# Designing an antibody Fv against a DUF1311 domain-containing protein

The target is a DUF1311 domain-containing protein from Erythrobacteraceae: MTILTSSLLMIAAAGSPSAACADPTTQADMNRCAGLDYEAADAELNRQWRITNDYMKAADASSRGMRGRTYAAVLLDAQRAWLKYRDTHCVSAGYQARGGSMQPMLVSMCRTRLTQERIEQLKQLTREGG

The starting antibody Fv is: VH: QVQLQQSGPGLVKPSGTLSLTCAVSGASTGDDDILSWVRQSPGRGLEWIGGILNGGPIGYSPSLKSRVTMSVDQPKNQFSLHLTSVTAADTAVYYCARTTWYSSYWGQGTLVTVSS VL: DIQLTQSPSSLSVSVGDRVTITCRASQAIGNSLAWYQQKPGKAPKLLLYAASNLESGVPSRFSGSGSGTDFTLTISSLQPEDFATYYCQHYDFFLFFGGGTKVEIK

Predicted complex (target, then binder):
Amino acid sequence: MTILTSSLLMIAAAGSPSAACADPTTQADMNRCAGLDYEAADAELNRQWRITNDYMKAADASSRGMRGRTYAAVLLDAQRAWLKYRDTHCVSAGYQARGGSMQPMLVSMCRTRLTQERIEQLKQLTREGG
Amino acid sequence: QVQLQQSGPGLVKPSGTLSLTCAVSGASTGDDDILSWVRQSPGRGLEWIGGILNGGPIGYSPSLKSRVTMSVDQPKNQFSLHLTSVTAADTAVYYCARTTWYSSYWGQGTLVTVSS
Amino acid sequence: DIQLTQSPSSLSVSVGDRVTITCRASQAIGNSLAWYQQKPGKAPKLLLYAASNLESGVPSRFSGSGSGTDFTLTISSLQPEDFATYYCQHYDFFLFFGGGTKVEIK
């Protein structure tokens, strides 16, 4: 594998919400920084999804012979419905500033909030009291 | 009905800190509105100082950002302005404001004089 | 940074006159422009938002037009209570104000 690590490191470091997002001074900066916050939340969601999905697959392996839909199948249906809800609802949230330069910021903020709430819901599904 | 009531001292010594508080009634500081401070002087007109969107960004005017902070006290339904290292150029009427996309509400204004 | 240039800086007019005030933005701002009225010793009062939408309780003699960079506030027939200073303002997260137009009695 000879993929150029220096290019990947430069891109990853440049994508960090660093000093440029500590003190945004334009609406364009605000929009970009809100987008980065969403990207970070979405990446964390994908990580938690793998954890929760693996937990449900293990529950399926230890519940063979039970009738009805599997733990993993029900989880996947809920995740797909939630993804559609997030992306359509947050269009409505952005319409508070429809046509204005702040609209993309409101969309990204809504997506971040809903994604963070979903991460916590997925974590809760793997908790056993302690 | 949304109302904004300002409080804070009207006289500040040079190099001191200007501190003002805005109490909100009829709405919550935790809503999705922007909470702002604006000042007005004869030589500079209306000048935005900074704003807070709850659950979102805080931003300040580039010309003031090194000296300004804003904060929200949600239990008291108040937000505040602090401007450090003041000079005579900071003498102005200071307004708090709460805005939505289709409306705005302003405090009564506070004349702050920077003088020995 | 967005700069708003108002013209004129002052007007001497009579009751019943049509008043026109212009506001030019240094770059395109869509319709994200408000107009405010301010009387001495009072906070600014919102008249119009989104360039042309009247705020609740604002008389219909006030109207606004424009998009992009050029905006106009019109008072179709000036009333005695309309003698005031008028400001345009661009809004997103950041607020930018015009220099104001003082409308005073002739």

The site combines two stretches of the target. One runs from the D23–T26 loop into a helix bearing Q27, M30, A34 and D37. The other runs from helical A93, Q96 and A97, through the R98–S101 loop, into a helix bearing M102, M105, L106, M109 and R113. Numbering is sequential along each chain and follows no antibody scheme. All structures and binding outcomes here are computer predictions, not measurements. Each mutant is built on the running best and compared with it.

1. Light-chain D92->V is computed to be unfavorable. In CDR-L3, the aspartate rests against target Q27 and hydrogen-bonds to S101. Valine cannot make that side-chain bond, which may be why the mutant has no reliable docking geometry.

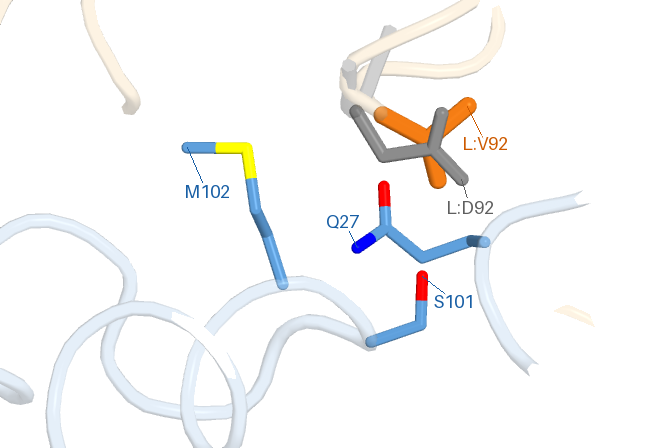
Light-chain D92->V near target Q27, S101 and M102, with the old side chain gray, the new one orange and target residues blue. In every panel, a dashed line is a polar contact in that particular model; the text counts only contacts that most of the models share.

2. Light-chain F94->Y ranks lower. This CDR-L3 phenylalanine lies against target T25, T26, Q27 and M30, whereas the mutant cannot be placed with confidence. Since tyrosine adds only a hydroxyl, the niche may be poorly suited to extra length or polarity.

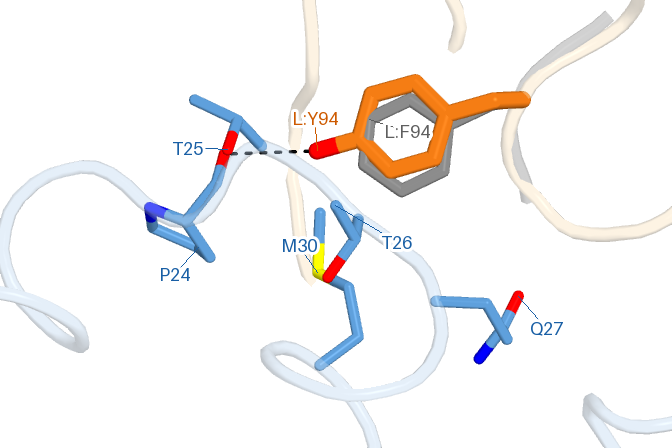
Light-chain F94->Y near target T25, T26, Q27 and M30.

3. Heavy-chain D32->Y comes out ahead in the prediction and becomes the running best. The CDR-H1 aspartate has no persistent contact, but tyrosine reaches target Q96 and L106, plausibly covering exposed nonpolar surface. Elsewhere, heavy-chain W101 gains target G100, while heavy-chain P57 loses M105.

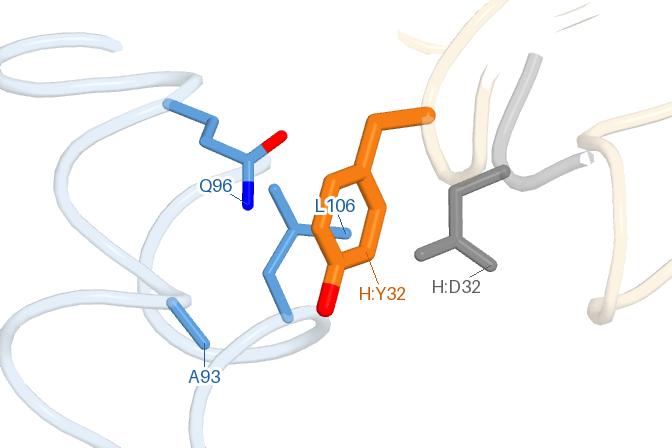
Heavy-chain D32->Y near target A93, Q96 and L106.

4. Heavy-chain S28->P and G56->K with light-chain D92->T rank far lower, and the binding mode becomes uncertain. Beforehand, S28 has no stable contact, G56 grazes target M109, and D92 hydrogen-bonds to target S101 and the M102 backbone. Disturbed bonding or a loop distorted by proline could be responsible, but the substitutions cannot be separated.

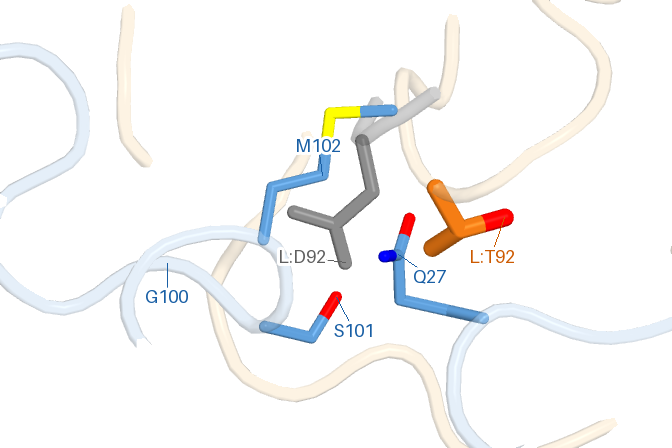
Light-chain D92->T near target Q27, S101 and M102.

5. Heavy-chain I58->T and W101->Q with light-chain A51->I are computed to be favorable, and all are retained. In CDR-H3, tryptophan's contacts with target A97, G100 and M102 give way to glutamine's with Q96 and A97. Position 58 loses a faint touch on target M30, position 51 stays out of contact, and light-chain N31 gains target G99. A slimmer residue at 101 may let the target loop settle nearer the light chain, though no substitution is tested alone.

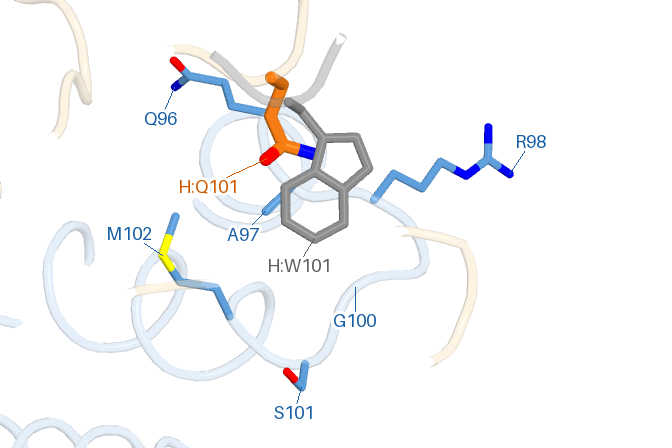
Heavy-chain W101->Q near target Q96, A97, G100 and M102.

6. Heavy-chain L53->E and G55->A with light-chain D92->N and F93->Y come out far behind in the prediction, with no dependable pose. In the running best, L53 meets target M109 and G55 skims it, while D92 and F93 engage Q27, S101 and M30 between them. Placing a charge against methionine is one plausible cost among several.

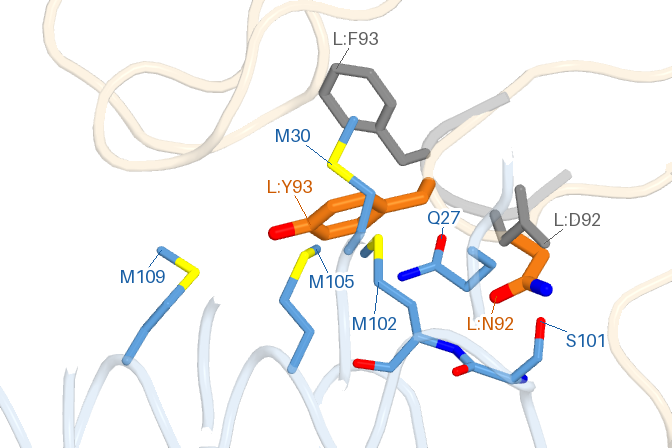
Light-chain D92->N and F93->Y, laid onto the earlier design's pose, near target Q27, M30 and S101.

7. Light-chain H90->T ranks lower. The CDR-L3 histidine only brushes target S101, and threonine makes no lasting contact. Light-chain Y91 gains target A97 and M102, while light-chain N31 loses G99, so the histidine may act indirectly by positioning its neighbors.

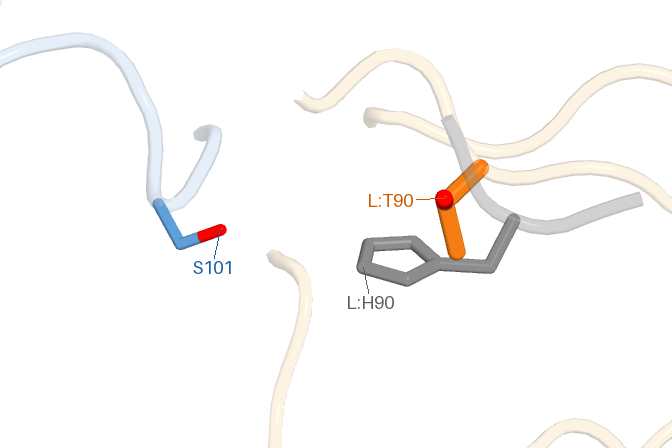
Light-chain H90->T near target S101.

8. Heavy-chain G56->W leaves the ranking essentially unchanged and is not kept. Where the CDR-H2 glycine grazes target M109, tryptophan spreads over M30, C33, A34, M105 and M109. The pose shifts, however: light-chain N31 gains a bond to the target G100 backbone, but heavy-chain Y32 loses M109 and heavy-chain P57 loses M30. The new packing appears to be offset by what it displaces.

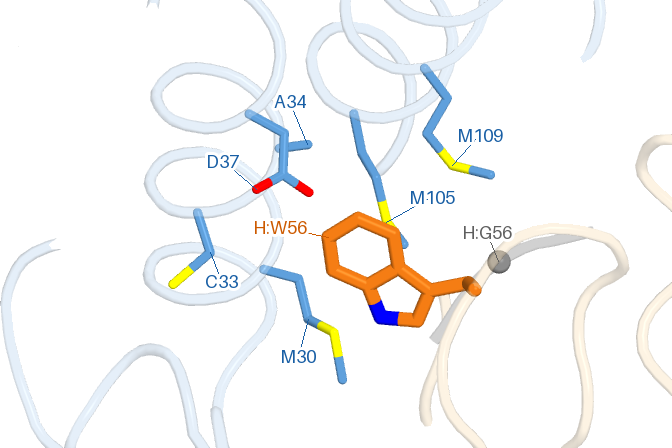
Heavy-chain G56->W near target M30, A34, M105 and M109.

9. Heavy-chain G56->K and P57->Y with light-chain G30->K rank higher and form the new running best. K56 makes a salt bridge with target D37. Y57 trades proline's contact with M30 for A34, M105 and M109, and also hydrogen-bonds to D37. Light-chain K30 remains peripheral, near target G99 and G100. Heavy-chain L53 and N54 gain M105 and M109 respectively, and light-chain N31 bonds to the G100 backbone. CDR-H2 now seems to match both the methionine patch and its acidic edge, although the credit belongs to the set.

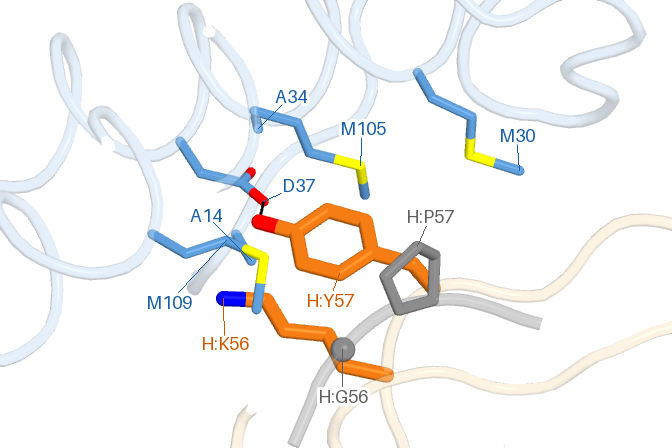
Heavy-chain P57->Y and G56->K near target A34, D37, M105 and M109.

10. Heavy-chain G59->A with light-chain S32->D, D92->T and F93->L come out ahead in the prediction and are carried forward. In CDR-L1, serine's glancing approach to target G100 and S101 becomes close contact, with aspartate bonding to the side chain and backbone of S101. T92 gives up the S101 bond, instead bonding to Q27 and touching M102. L93 preserves the backbone bond to Q27 and the contact with M30, which heavy-chain position 59 still only skims. The two light-chain loops thus appear to redistribute their polar roles. D92->T and G56->K, both in mutant 4, are evidently tolerated in this setting.

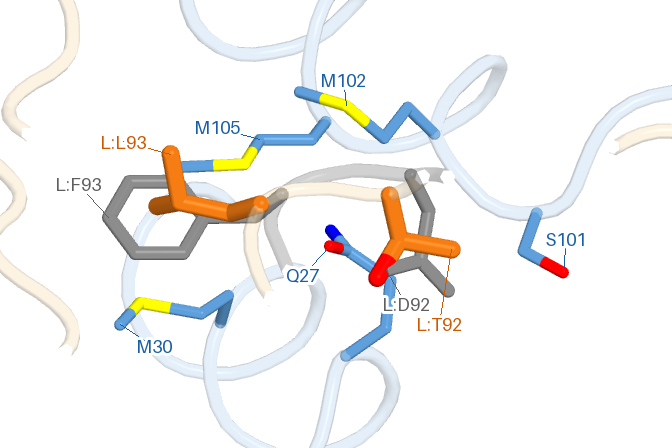
Light-chain F93->L and D92->T near target Q27, M30, S101 and M102.

11. Heavy-chain I34->V and N54->D with light-chain Y91->F are computed to be about neutral, so the running best stands. Positions 34 and 54 keep target M102 and M109 respectively, and F91 newly reaches M102. Gains elsewhere, including a bond from heavy-chain Q101 to the target R98 backbone, may be balanced by losses such as the bond from light-chain T92 to target Q27.

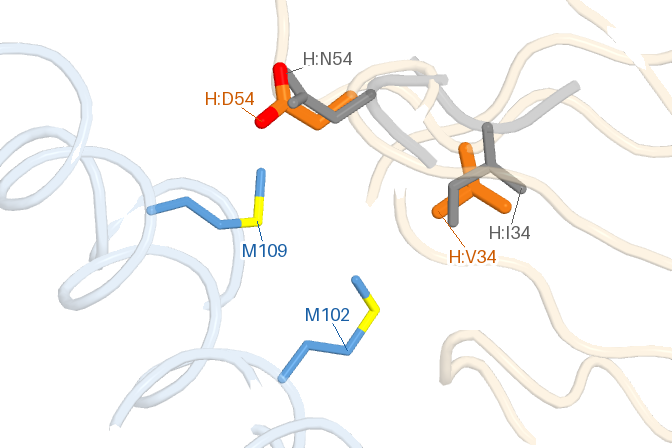
Heavy-chain N54->D and I34->V near target M102 and M109.

12. Heavy-chain N54->S and Y57->M with light-chain F94->W rank lower. Serine loosens the contact with target M109, and methionine meets M30 in place of A34, M105 and M109. Both the hydrogen bond from position 57 and the K56 salt bridge to target D37 disappear. W94 keeps T25, T26 and M30 but loses Q27. A weakened CDR-H2 hold is a likely contributor.

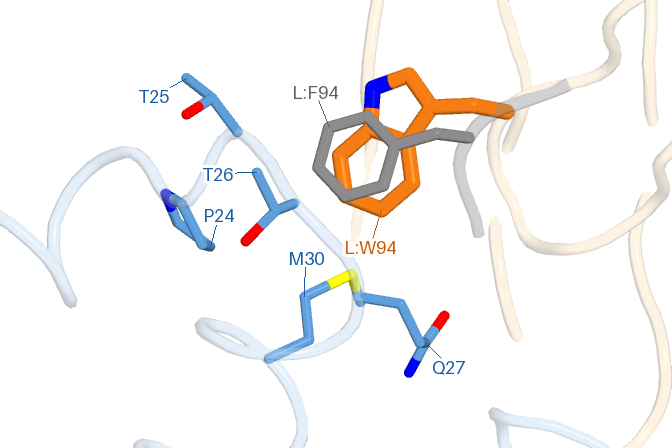
Light-chain F94->W near target T25, T26, Q27 and M30.

13. Heavy-chain T29->I is computed to be unfavorable. Neither residue at this CDR-H1 position engages the target steadily, and a contact with target M109 merely passes from heavy-chain N54 to K56. The contacts do not explain the result.

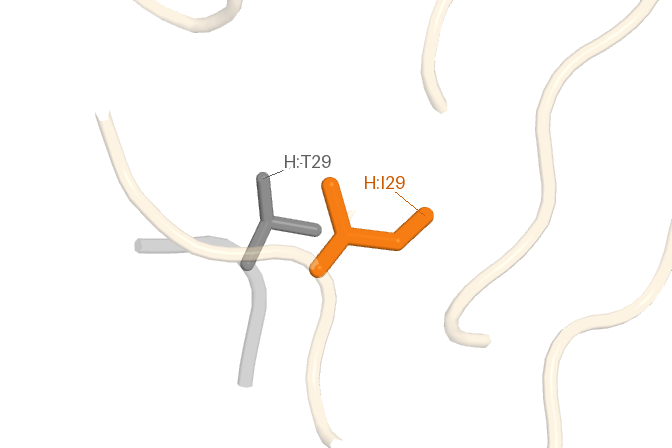
Heavy-chain T29->I, with no target residue close enough to be drawn.

14. Heavy-chain Y32->Q and Y102->Q with light-chain L93->V and F94->N come out behind in the prediction. Both glutamines add hydrogen bonds to target Q96, but position 32 loses M109. V93 keeps M30 without the backbone bond to Q27, and N94 exchanges phenylalanine's broad packing for a bond to the T25 backbone. Heavy-chain Y57 also loses its bond to target D37. The new hydrogen bonds seem a poor return for these losses.

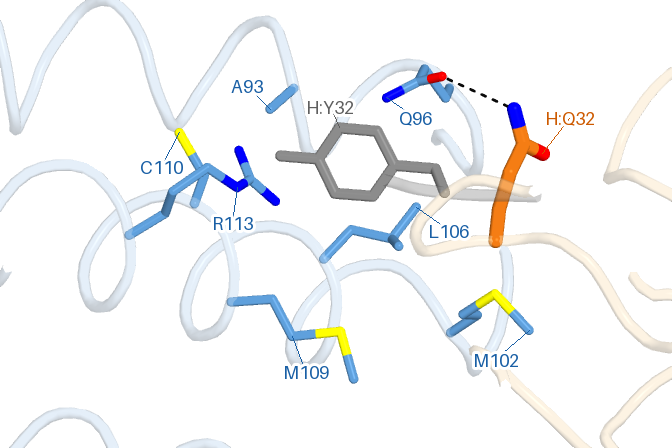
Heavy-chain Y32->Q near target Q96, L106 and M109.

15. Heavy-chain Y57->W with light-chain K30->Y, T92->Y and F94->Q rank far lower and yield no trustworthy complex. The replaced residues hold, in order, target D37 and the methionine patch, G100, Q27 and M102, and the T25–M30 niche. Crowding by larger rings and loss of the phenylalanine could each contribute.

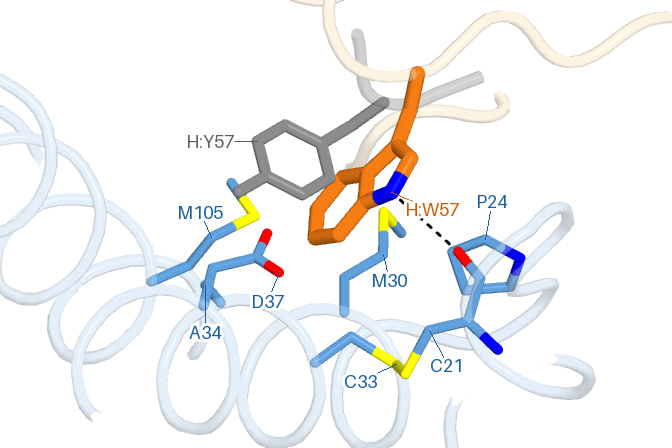
Heavy-chain Y57->W near target M30, A34, D37 and M105.

16. Heavy-chain D31->T, L53->I and T58->S with light-chain F94->V are computed to be strongly unfavorable, and the docking is again unresolved. Threonine cannot reproduce the salt bridge between D31 and target R113. Isoleucine reshapes the side chain meeting M105 and M109, and valine probably underfills the T25–M30 niche. T58 only brushes M30 beforehand, but individual costs are unknown.

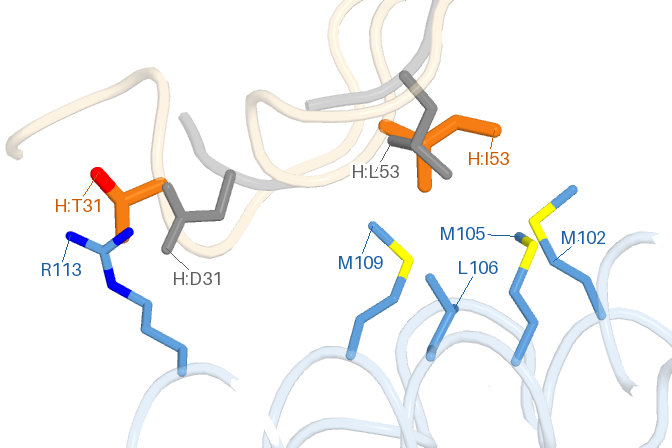
Heavy-chain L53->I and D31->T near target M105, M109 and R113.

17. Heavy-chain Y57->K and Y102->N with light-chain D32->E come out far behind in the prediction. K57 meets target M30 and M109 but loses A34, M105 and the D37 bond, while N102 leaves Q96. E32 keeps the S101 bonds and adds one to the M102 backbone. Heavy-chain D31 loses target R113, and heavy-chain Y32 loses L106 and M109, suggesting that the damage lies mainly on the heavy-chain side.

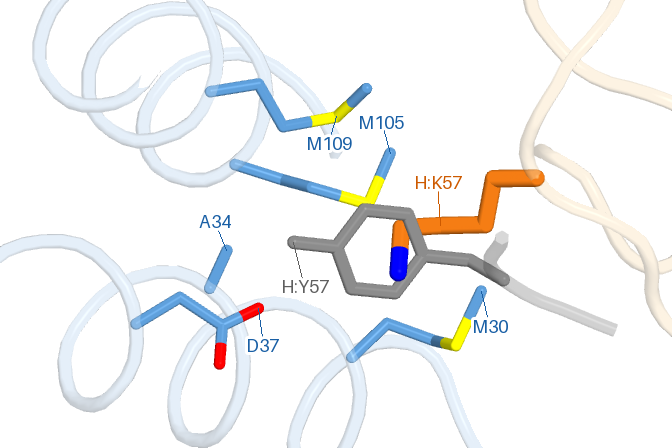
Heavy-chain Y57->K near target M30, D37, M105 and M109.

The best design overall is mutant 10, which accumulates the substitutions of mutants 3, 5, 9 and 10. It ranks far higher than the start and has a confidently predicted interface: VH: QVQLQQSGPGLVKPSGTLSLTCAVSGASTGDYDILSWVRQSPGRGLEWIGGILNGKYTAYSPSLKSRVTMSVDQPKNQFSLHLTSVTAADTAVYYCARTTQYSSYWGQGTLVTVSS VL: DIQLTQSPSSLSVSVGDRVTITCRASQAIKNDLAWYQQKPGKAPKLLLYAISNLESGVPSRFSGSGSGTDFTLTISSLQPEDFATYYCQHYTLFLFFGGGTKVEIK

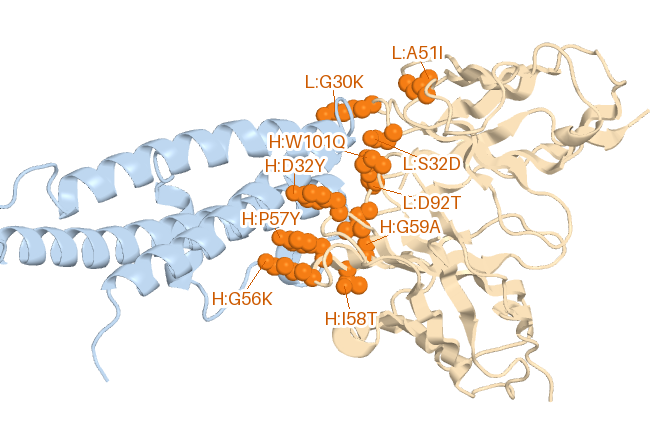
The whole final complex, with the target pale blue, the binder pale orange and side chains that differ from the start as orange spheres.

The predictions favor a binder that covers the target's nonpolar M102, M105, L106 and M109 surface with hydrophobic and aromatic side chains, here heavy-chain Y32, I34, L53 and Y57. Tyrosine at 32 is the one improvement isolated by a single substitution. Around this patch, the favored design offers complementary charges: heavy-chain K56 to target D37, D31 to R113, and framework K65 to D23. Heavy-chain Y57 joins the two kinds of contact by packing with its ring while bonding to D37, and heavy-chain Q101 and Y102 cover target Q96.

On the light chain, the predictions favor compact polar residues, N31 and D32, against the target R98–S101 loop. Threonine at 92, in the company of D32, bonds to target Q27, as does the backbone of L93, while phenylalanine at 94 fills the T25–M30 niche. Every mutant replacing light-chain F94 or heavy-chain Y57 ranks lower, although only F94->Y is tested alone. The predictions also argue against valine at light-chain 92 in the starting context, against trading aromatic packing for scattered hydrogen bonds, and against assuming that positions with little contact, such as light-chain H90 and heavy-chain T29, are free to change.